How can a nanobody grip a surface that is part grease and part charge? The site considered here, on a winged helix-turn-helix domain-containing protein from Enterobacter, is largely helical and mixes alanines and larger hydrophobic residues with glutamates and glutamines. Covering the nonpolar parts is favorable, but any polar group buried along the way needs a partner to replace the water it loses.

The target sequence is: MLNTIAIGTSLTLDVQTRELTWTDTQESVTLPQSAYLCLAALAEAQGEVLSQEQLMEIGWRSAGVEVIDDSVRVMITKLRRAFAQLDLQEAITLIAVTRSGYRLLVREASSELPPPAQDEPAVPDVPPVAAHAPARDCRF

The starting nanobody is: QVQLVETGGGLVQPGGSLRLSCTASGFTFNMLFSTWYRQAPGKQRELVAVIFAKSGIRNYTDSVRGRFTISRDNTKNMVYLQMNSLKPEDTAVYYCNVAADASWGQGTQVTVSS

Here is the predicted structure of the unmutated complex.
């Protein structure tokens, strides 16, 4: 079995190595544990918002590590830098939702249109749902 | 609110096996992920294993990788931790969590000693 989580059609996250890889080029970056766990949870949420408290629990407290107010923002910055390093900032966006938290927006392959609440009309080629995700469109 | 009950702990010899169970009740079992943690005396609670609800992907802390297996059964609202090749270092109280609600159960004691 592959130990990877697919994020959209272009990106995989390896659960053993914590490597985030662009499938077209095989370029990768290794994520710190907190960033890895938070990204996995954001991807699993399929575009729903995770609160700052949820992210603190997932990324730090789950490992028994203390966390402070700025930790999530620093982690989000690291993730954005990783996406930019892989030239994926157009395909994958971390959206801050004021006073609520963060959500991950993933564009499907071949789609560049604004990902509103994109209701996933678009590409049923790839699971999971809306993955392909229903990340678009405030679609819930 | 989710209520959690951990069971299956006990005293076991090094090299032995235990299977921990976590029963979750309350809201839907479809939380984003389920985790097992452990806390040894005098140490911080640490993540042992996580399983993501939709993808089924699993992750483990390095010290248990290859020996422990997390799984879940949504129809029974159960999360499991199969622990093989147990070592004295695995001695701890084990807790499950199904995320967001933050309510901890009482935990189940695992003691590995000869």
């Amino acid at each position: 079995m592959l130990n990877t989580i697919a994020i959209g059609t272009s990106l995989t996250l390896d659960v053993q190595t914590r490597e985030l890889t662009w499938t077209d080029t095989q370029e990768s970056v290794t994520l710190p544990q907190s960033a890895y766990l938070c990204l996995a949870a954001l991807a699993e949420a399929q575009g729903e918002v995770l609160s700052q408290e949820q992210l603190m629990e997932i990324g730090w407290r789950s490992a028994g590590v203390e966390v402070i107010d700025d930790s999530v923002r620093v982690m989000i910055t690291k993730l954005r830098r990783a996406f930019a390093q892989l030239d994926l900032q157009e395909a994958i966006t971390l959206i801050a939702v004021t006073r609520s938290g963060y959500r991950l927006l993933v564009r499907e392959a071949s789609s560049e249109l604004p990902p509103p609440a994109q209701d996933e009309p678009a590409v049923p080629d790839v699971p999971p749902v809306a993955a392909h995700a229903p990340a678009r469109d405030c679609r819930f | 609110q989710v209520q959690l009950v951990e069971t299956g702990g006990g005293l076991v010899q090094p090299g032995g096996s235990l299977r921990l169970s976590c029963t979750a009740s309350g809201f839907t079992f479809n939380m984003l992920f389920s985790t097992w943690y452990r806390q040894a005396p005098g140490k911080q609670r640490e993540l042992v294993a996580v399983i993501f609800a939709k993808s089924g992907i699993r992750n483990y802390t390095d010290s248990v990788r290859g020996r422990f297996t997390i799984s879940r059964d949504n129809t029974k609202n159960m999360v499991y931790l199969q622990m093989n090749s147990l070592k004295p270092e695995d001695t701890a109280v084990y807790y499950c969590n199904v995320a967001a609600d933050a309510s901890w159960g009482q935990g189940t004691q695992v003691t590995v000693s000869s």

All structures and binding effects described here are computed estimates, which only experiments could confirm. Residues are numbered sequentially along each chain, not by an antibody scheme. Mutations are always in the binder, and each mutant is built on and compared with the baseline, the best design so far.

The starting nanobody has no reliably modelled position on the target, so its contacts are unknown. What happens when I57R replaces a hydrophobic side chain in CDR2 with a long, positive one?

Result: The mutant ranks worse. It has no dependable pose either, so there are no contacts to explain the difference.

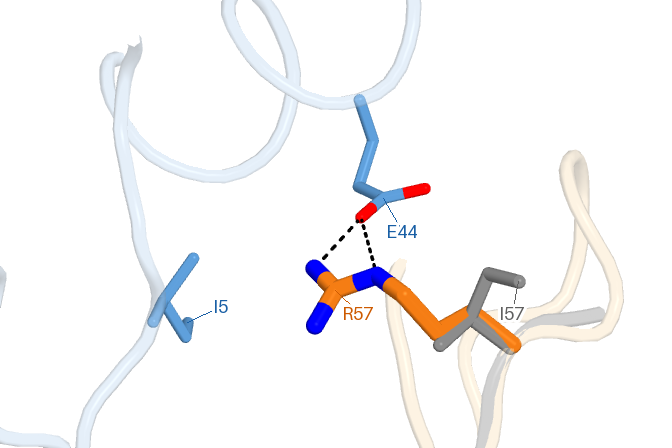
I57R near target I5 and E44, with the old binder laid onto the new pose, the old side chain gray, the new one orange and target residues blue. Dashes in these pictures mark polar contacts in a single prediction; the description keeps to bonds found in a majority of the models.

How does the same baseline respond to F52Q, which trades an aromatic ring in CDR2 for a polar amide?

Result: The mutation is predicted to be harmful. The binder's placement remains uncertain, and the cause cannot be traced.

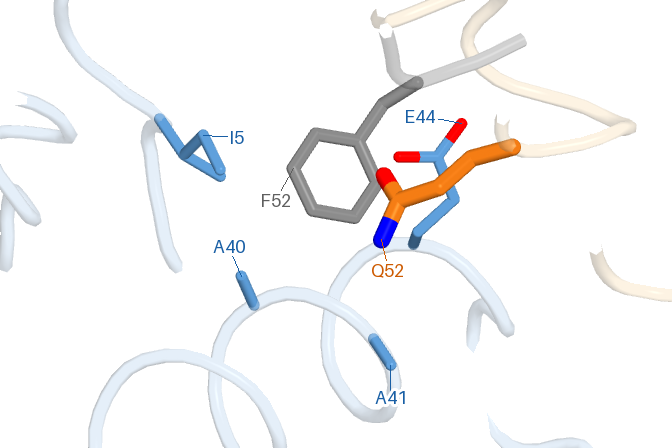
F52Q with target I5, A40, A41 and E44.

What about L32D/A100N, which puts an acid in CDR1 and an amide in CDR3?

Result: Computed binding goes down, again without a settled pose. An added negative charge may suit a glutamate-bearing site poorly, but either mutation could be responsible.

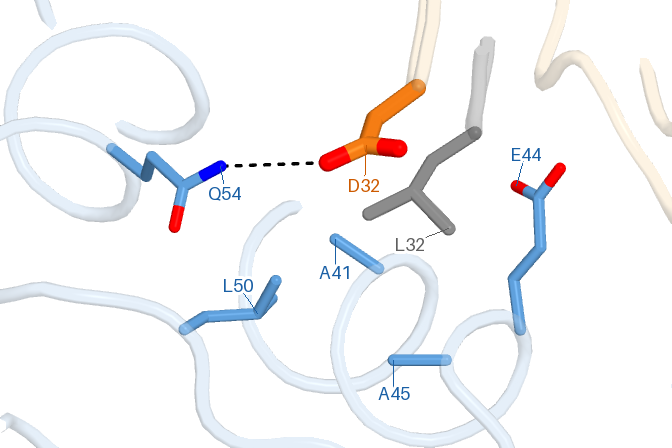
L32D with target A41, E44, A45, L50 and Q54.

Suppose the CDR1 leucine shrinks to valine while CDR2 loses a positive charge. How does L32V/R58N fare?

Result: The pair is predicted to stabilize the complex and becomes the baseline. A well-defined pose appears, with binder V32 resting against target A41, E44 and A45, while binder N58 makes no lasting contact. The compact valine may fit well over these alanines, though the two mutations cannot be credited separately.

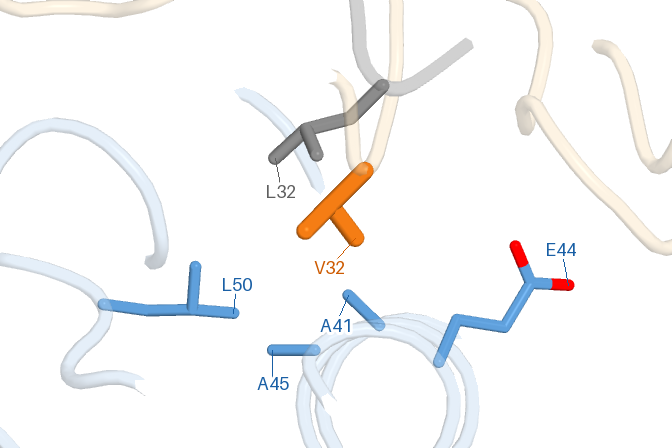
L32V with target A41, E44, A45 and L50.

In this pose, CDR2 residue S55 touches target I5 and hydrogen bonds to target E44 through both backbone and side chain. What does S55D do?

Result: There is a large predicted loss, and the pose becomes unreliable. Aspartate cannot normally donate the hydrogen bond that serine does, and it probably repels the glutamate.

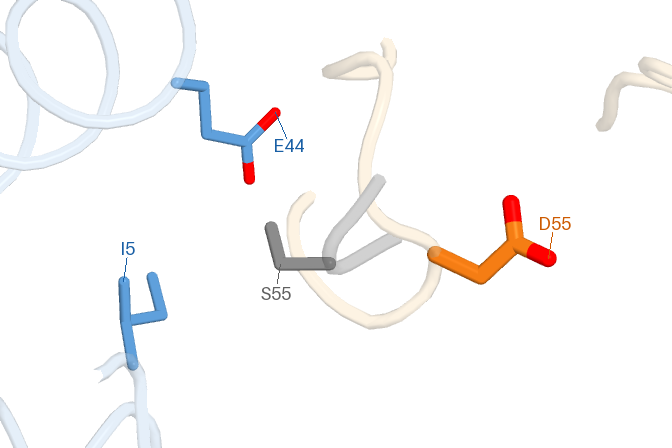
S55D laid onto the earlier design's pose, with target I5 and E44.

S55A/S103R removes that serine's hydroxyl without adding charge there, and puts arginine at a CDR3 position that has no steady contact. How does this compare with the baseline?

Result: It ranks worse, with no trustworthy pose. Losing the side-chain bond to target E44 is a plausible cause, although the arginine may contribute.

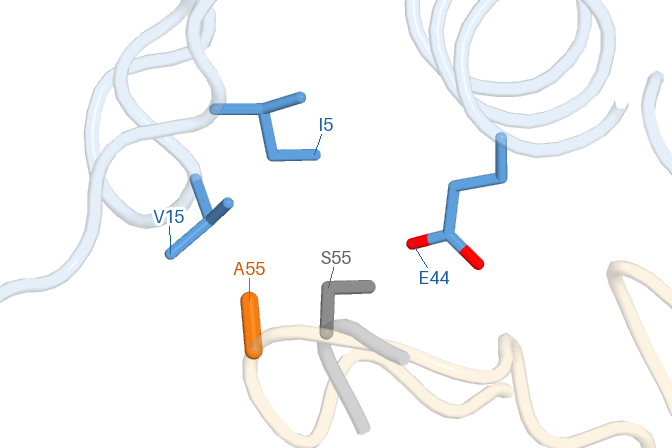
S55A laid onto the earlier design's pose, with target I5, V15 and E44.

Binder F52 lies against target A40, A41, E44 and I58. What follows when F52L exchanges its flat ring for a branched aliphatic group?

Result: Computed binding rises sharply, and F52L joins the baseline. Leucine touches the same residues, while the surrounding interface adjusts. Binder V32 reaches target L50, binder F33 reaches target E57, and binder T61 forms a backbone-to-backbone hydrogen bond with target S62, although binder Y37 stops leaning on E57. Leucine probably covers the alanine patch with less crowding, letting its neighbors settle.

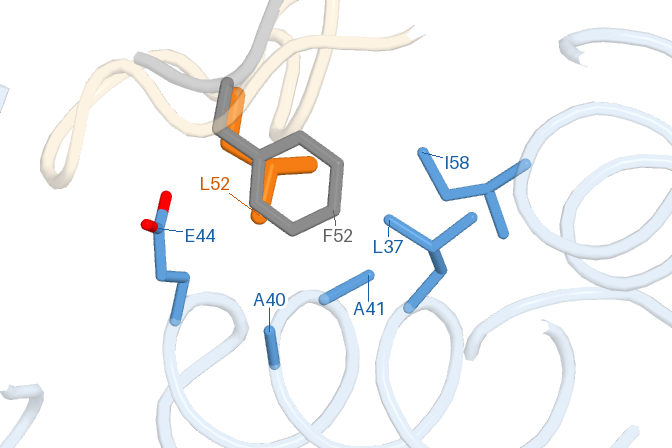
F52L with target L37, A40, A41, E44 and I58.

Binder F33, in CDR1, covers target Q54, E57 and I58, while binder I57 sits against target I5, V15 and Y36. What is the effect of F33R/I57M?

Result: The pair is predicted to destabilize the complex severely, and no clear pose remains. Arginine may bring charge too close to target I58, or flexible methionine may fit less snugly than isoleucine. This mutant cannot distinguish the two explanations.

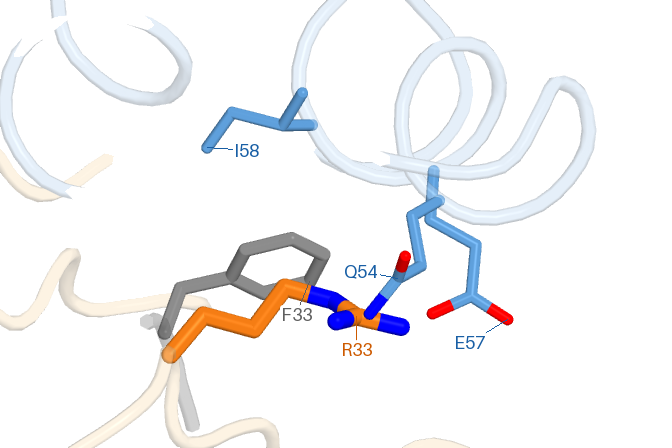
F33R laid onto the earlier design's pose, with target Q54, E57 and I58.

Binder V32 now contacts target A41, A45 and L50. How does the much bulkier V32F behave?

Result: The ranking is essentially unchanged, so valine stays. The ring touches target A45, E48, L50 and Q54, leaving A41. Binder Y37 and A100 gain contact with target E57, and the backbone of binder A99 bonds to target Q54, but binder V50 and L52 lose target I58. These gains and losses appear to cancel.

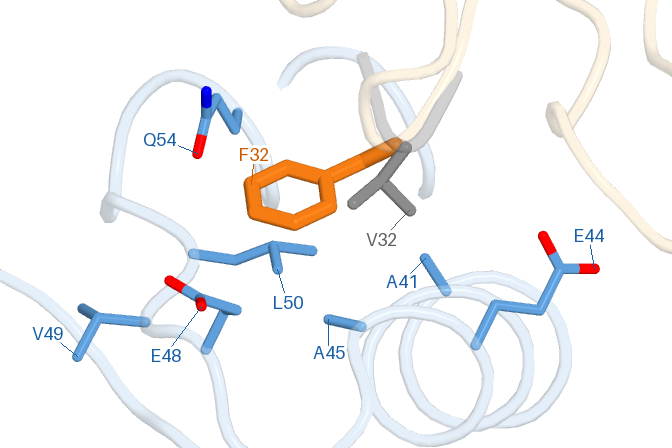
V32F with target A41, E44, A45, E48, V49, L50 and Q54.

What if I57D alone changes the binder isoleucine that meets target I5, V15 and Y36?

Result: Computed binding falls steeply, and the model can no longer place the binder with confidence. Burying a carboxylate among these hydrophobic side chains would strip away its water with little in return. The earlier I57R result also fits a dislike of charge here, though it came from a design without a reliable pose.

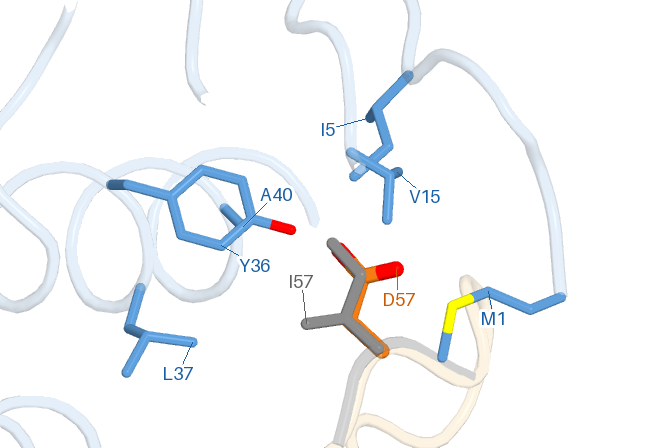
I57D laid onto the earlier design's pose, with target M1, I5, V15, Y36, L37 and A40.

Neither binder F29 in CDR1 nor binder A99 in CDR3 touches the target consistently. What comes of making both polar with F29S/A99N?

Result: The pair gives a predicted gain and is carried forward. Binder S29 only grazes target E48, and the backbone of binder N99 bonds to target Q54. Binder N30 now nestles against target E48, bonding to it through its own backbone, and also bonds to the backbone of target A45. Meanwhile, binder V32 loses target L50, and binder N59 and T61 lose their bonds to target S62. Removing the ring may let CDR1 approach more closely, but neither mutation is tested alone.

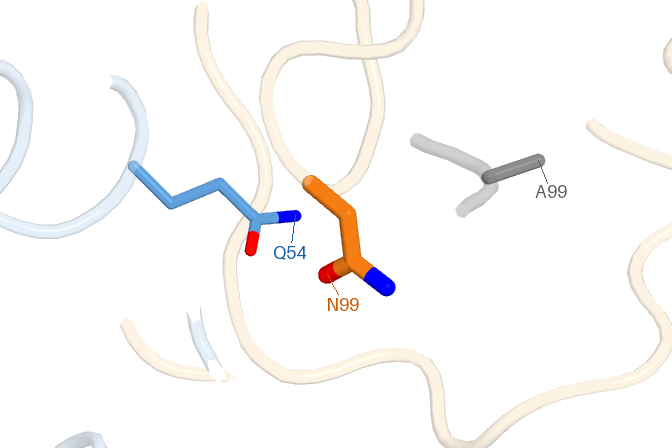
A99N with target Q54, with the old binder laid onto the new pose.

In CDR2, binder A53 bonds to target E44 through its backbone. What does the larger side chain of A53L bring?

Result: It is predicted to be helpful and enters the baseline. Leucine merely brushes E44 and the backbone bond is no longer seen, while binder N59 regains its bond to target S62. The local contacts do not explain the gain, which may come from a small adjustment of the loop.

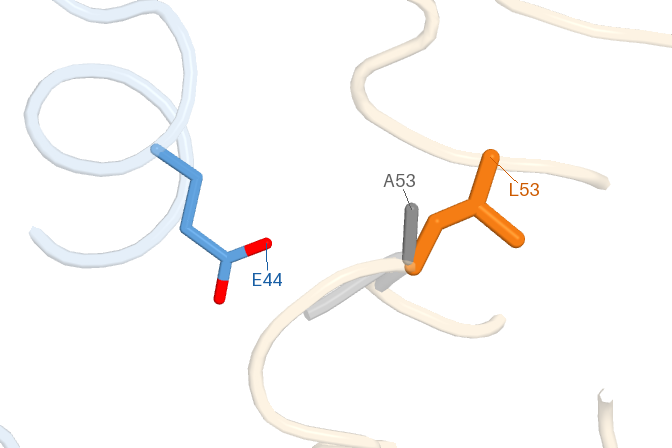
A53L with target E44.

Binder F33 currently rests on target Q54 and I58, and the backbone of binder N99 bonds to Q54. How does F33N/N99H change the picture?

Result: The mutant ranks worse. Binder N33 bonds to target Q54 and still touches I58, while binder H99 contacts Q54 without the backbone bond. Binder V32 recovers target L50 and binder K54 bonds to the backbone of target E44, but binder N30 loses a bond to target E48. The new bonds may not repay the lost ones and the missing aromatic surface, though the blame cannot be divided.

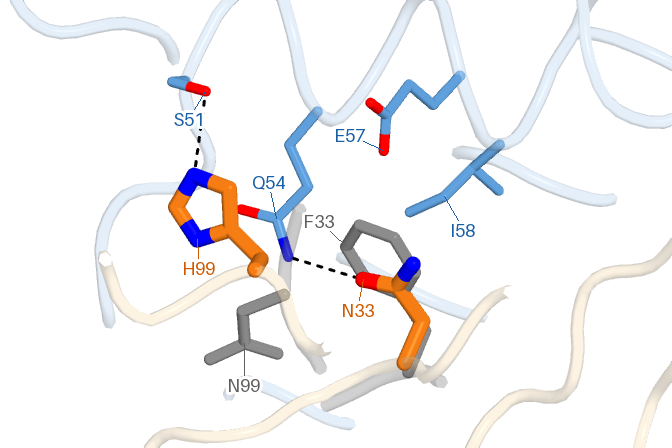
F33N and N99H with target S51, Q54, E57 and I58.

Binder S55 still touches target I5 and bonds to target E44. What happens when S55T adds a methyl group beside its hydroxyl?

Result: The mutation is predicted to be harmless but no improvement, and serine is retained. Threonine preserves the bonds and the I5 contact, and also presses against E44. Alongside the aspartate and alanine mutants, this suggests that the hydroxyl is what matters here.

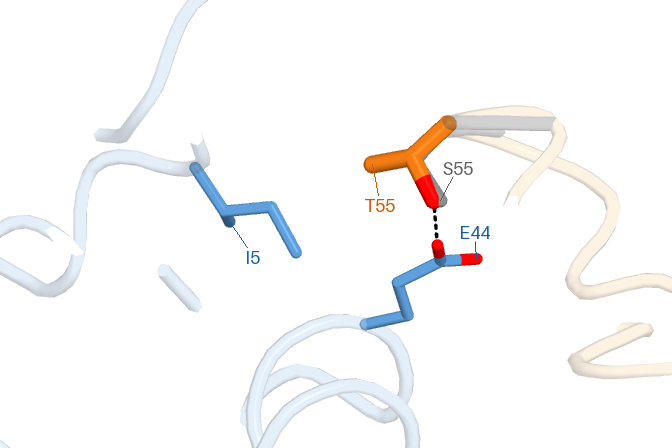
S55T with target I5 and E44, with the old binder laid onto the new pose.

Binder L52 covers target A40, A41 and E44. What does L52G, which removes the side chain, do to the complex?

Result: It produces a large predicted loss, and the pose shifts. Glycine scarcely reaches E44, and a new backbone bond from binder L53 to that glutamate does not compensate. The likely costs are an uncovered alanine patch and a floppier loop.

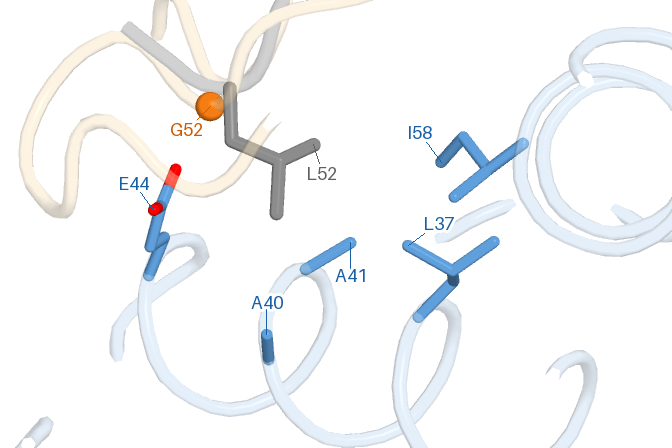
L52G with target L37, A40, A41, E44 and I58.

Binder V50, also in CDR2, touches target S62. How does trimming it with V50A turn out?

Result: Computed binding holds about level, and the baseline keeps valine. Alanine still meets S62, while binder F33, L52 and A100 pick up contacts with target E57, I58 and Q54, respectively. Either valine's extra bulk contributes little or these adjustments make up for it.

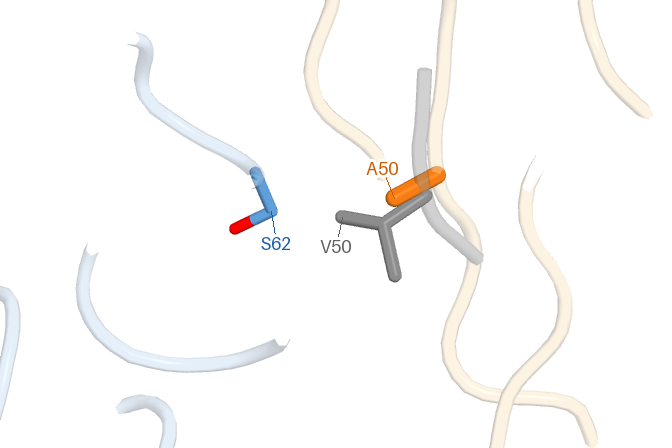
V50A with target S62.

What happens with L52G/I57V, which removes the leucine over target A40, A41 and E44 and shortens the isoleucine against target I5, V15 and Y36?

Result: The mutant ranks far worse. Binder G52 hardly contacts E44, and binder V57 keeps I5 and Y36 but no longer reaches V15. Binder L53 again bonds to E44 through its backbone, and binder N30 loses a bond to target E48. Since L52G alone causes a large predicted loss, the valine's own effect is unclear.

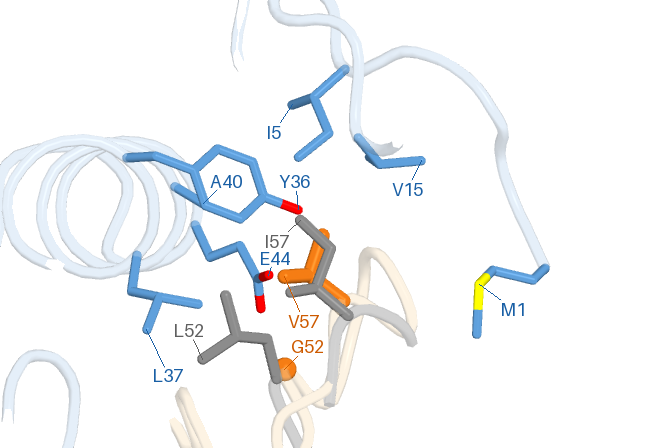
I57V and L52G with target M1, I5, V15, Y36, L37, A40 and E44.

The best design overall is therefore F29S/L32V/F52L/A53L/R58N/A99N, which ranks far better than the start and has a confidently predicted interface.

Its sequence is: QVQLVETGGGLVQPGGSLRLSCTASGFTSNMVFSTWYRQAPGKQRELVAVILLKSGINNYTDSVRGRFTISRDNTKNMVYLQMNSLKPEDTAVYYCNVNADASWGQGTQVTVSS

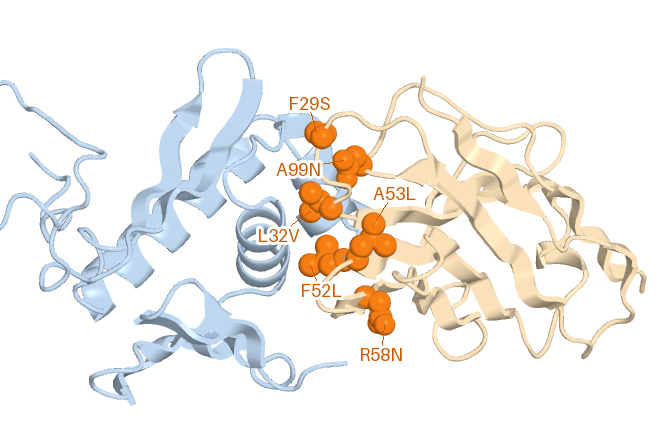
The whole final complex, with the target pale blue, the binder pale orange and side chains that differ from the start shown as orange spheres.

What, then, does this target want? The predictions favor nonpolar cover for its hydrophobic patches, supplied largely by CDR2. Leucine at binder position 52 suits target A40 and A41 far better than phenylalanine or glycine, and isoleucine at binder position 57 fits against target I5, V15 and Y36. In CDR1, valine or phenylalanine serves at position 32, beside target A45. F33, over target Q54 and I58, seems worth keeping, although it is only ever changed together with another residue.

The predictions also favor neutral hydrogen-bonding partners for the target's polar groups. Serine or threonine at binder position 55 engages target E44, supported by binder K54. Binder N30 meets target A45 and E48, the backbone of binder N99 meets target Q54, binder N59 meets target S62, and framework Y37 meets target E57. Binder position 50 accepts valine or alanine, and leucine is preferred to alanine at 53 for reasons the contacts leave open. The changes to avoid, on these estimates, are an acid at binder position 55, charge at 57, and stripping away the hydrophobic side chain at 52.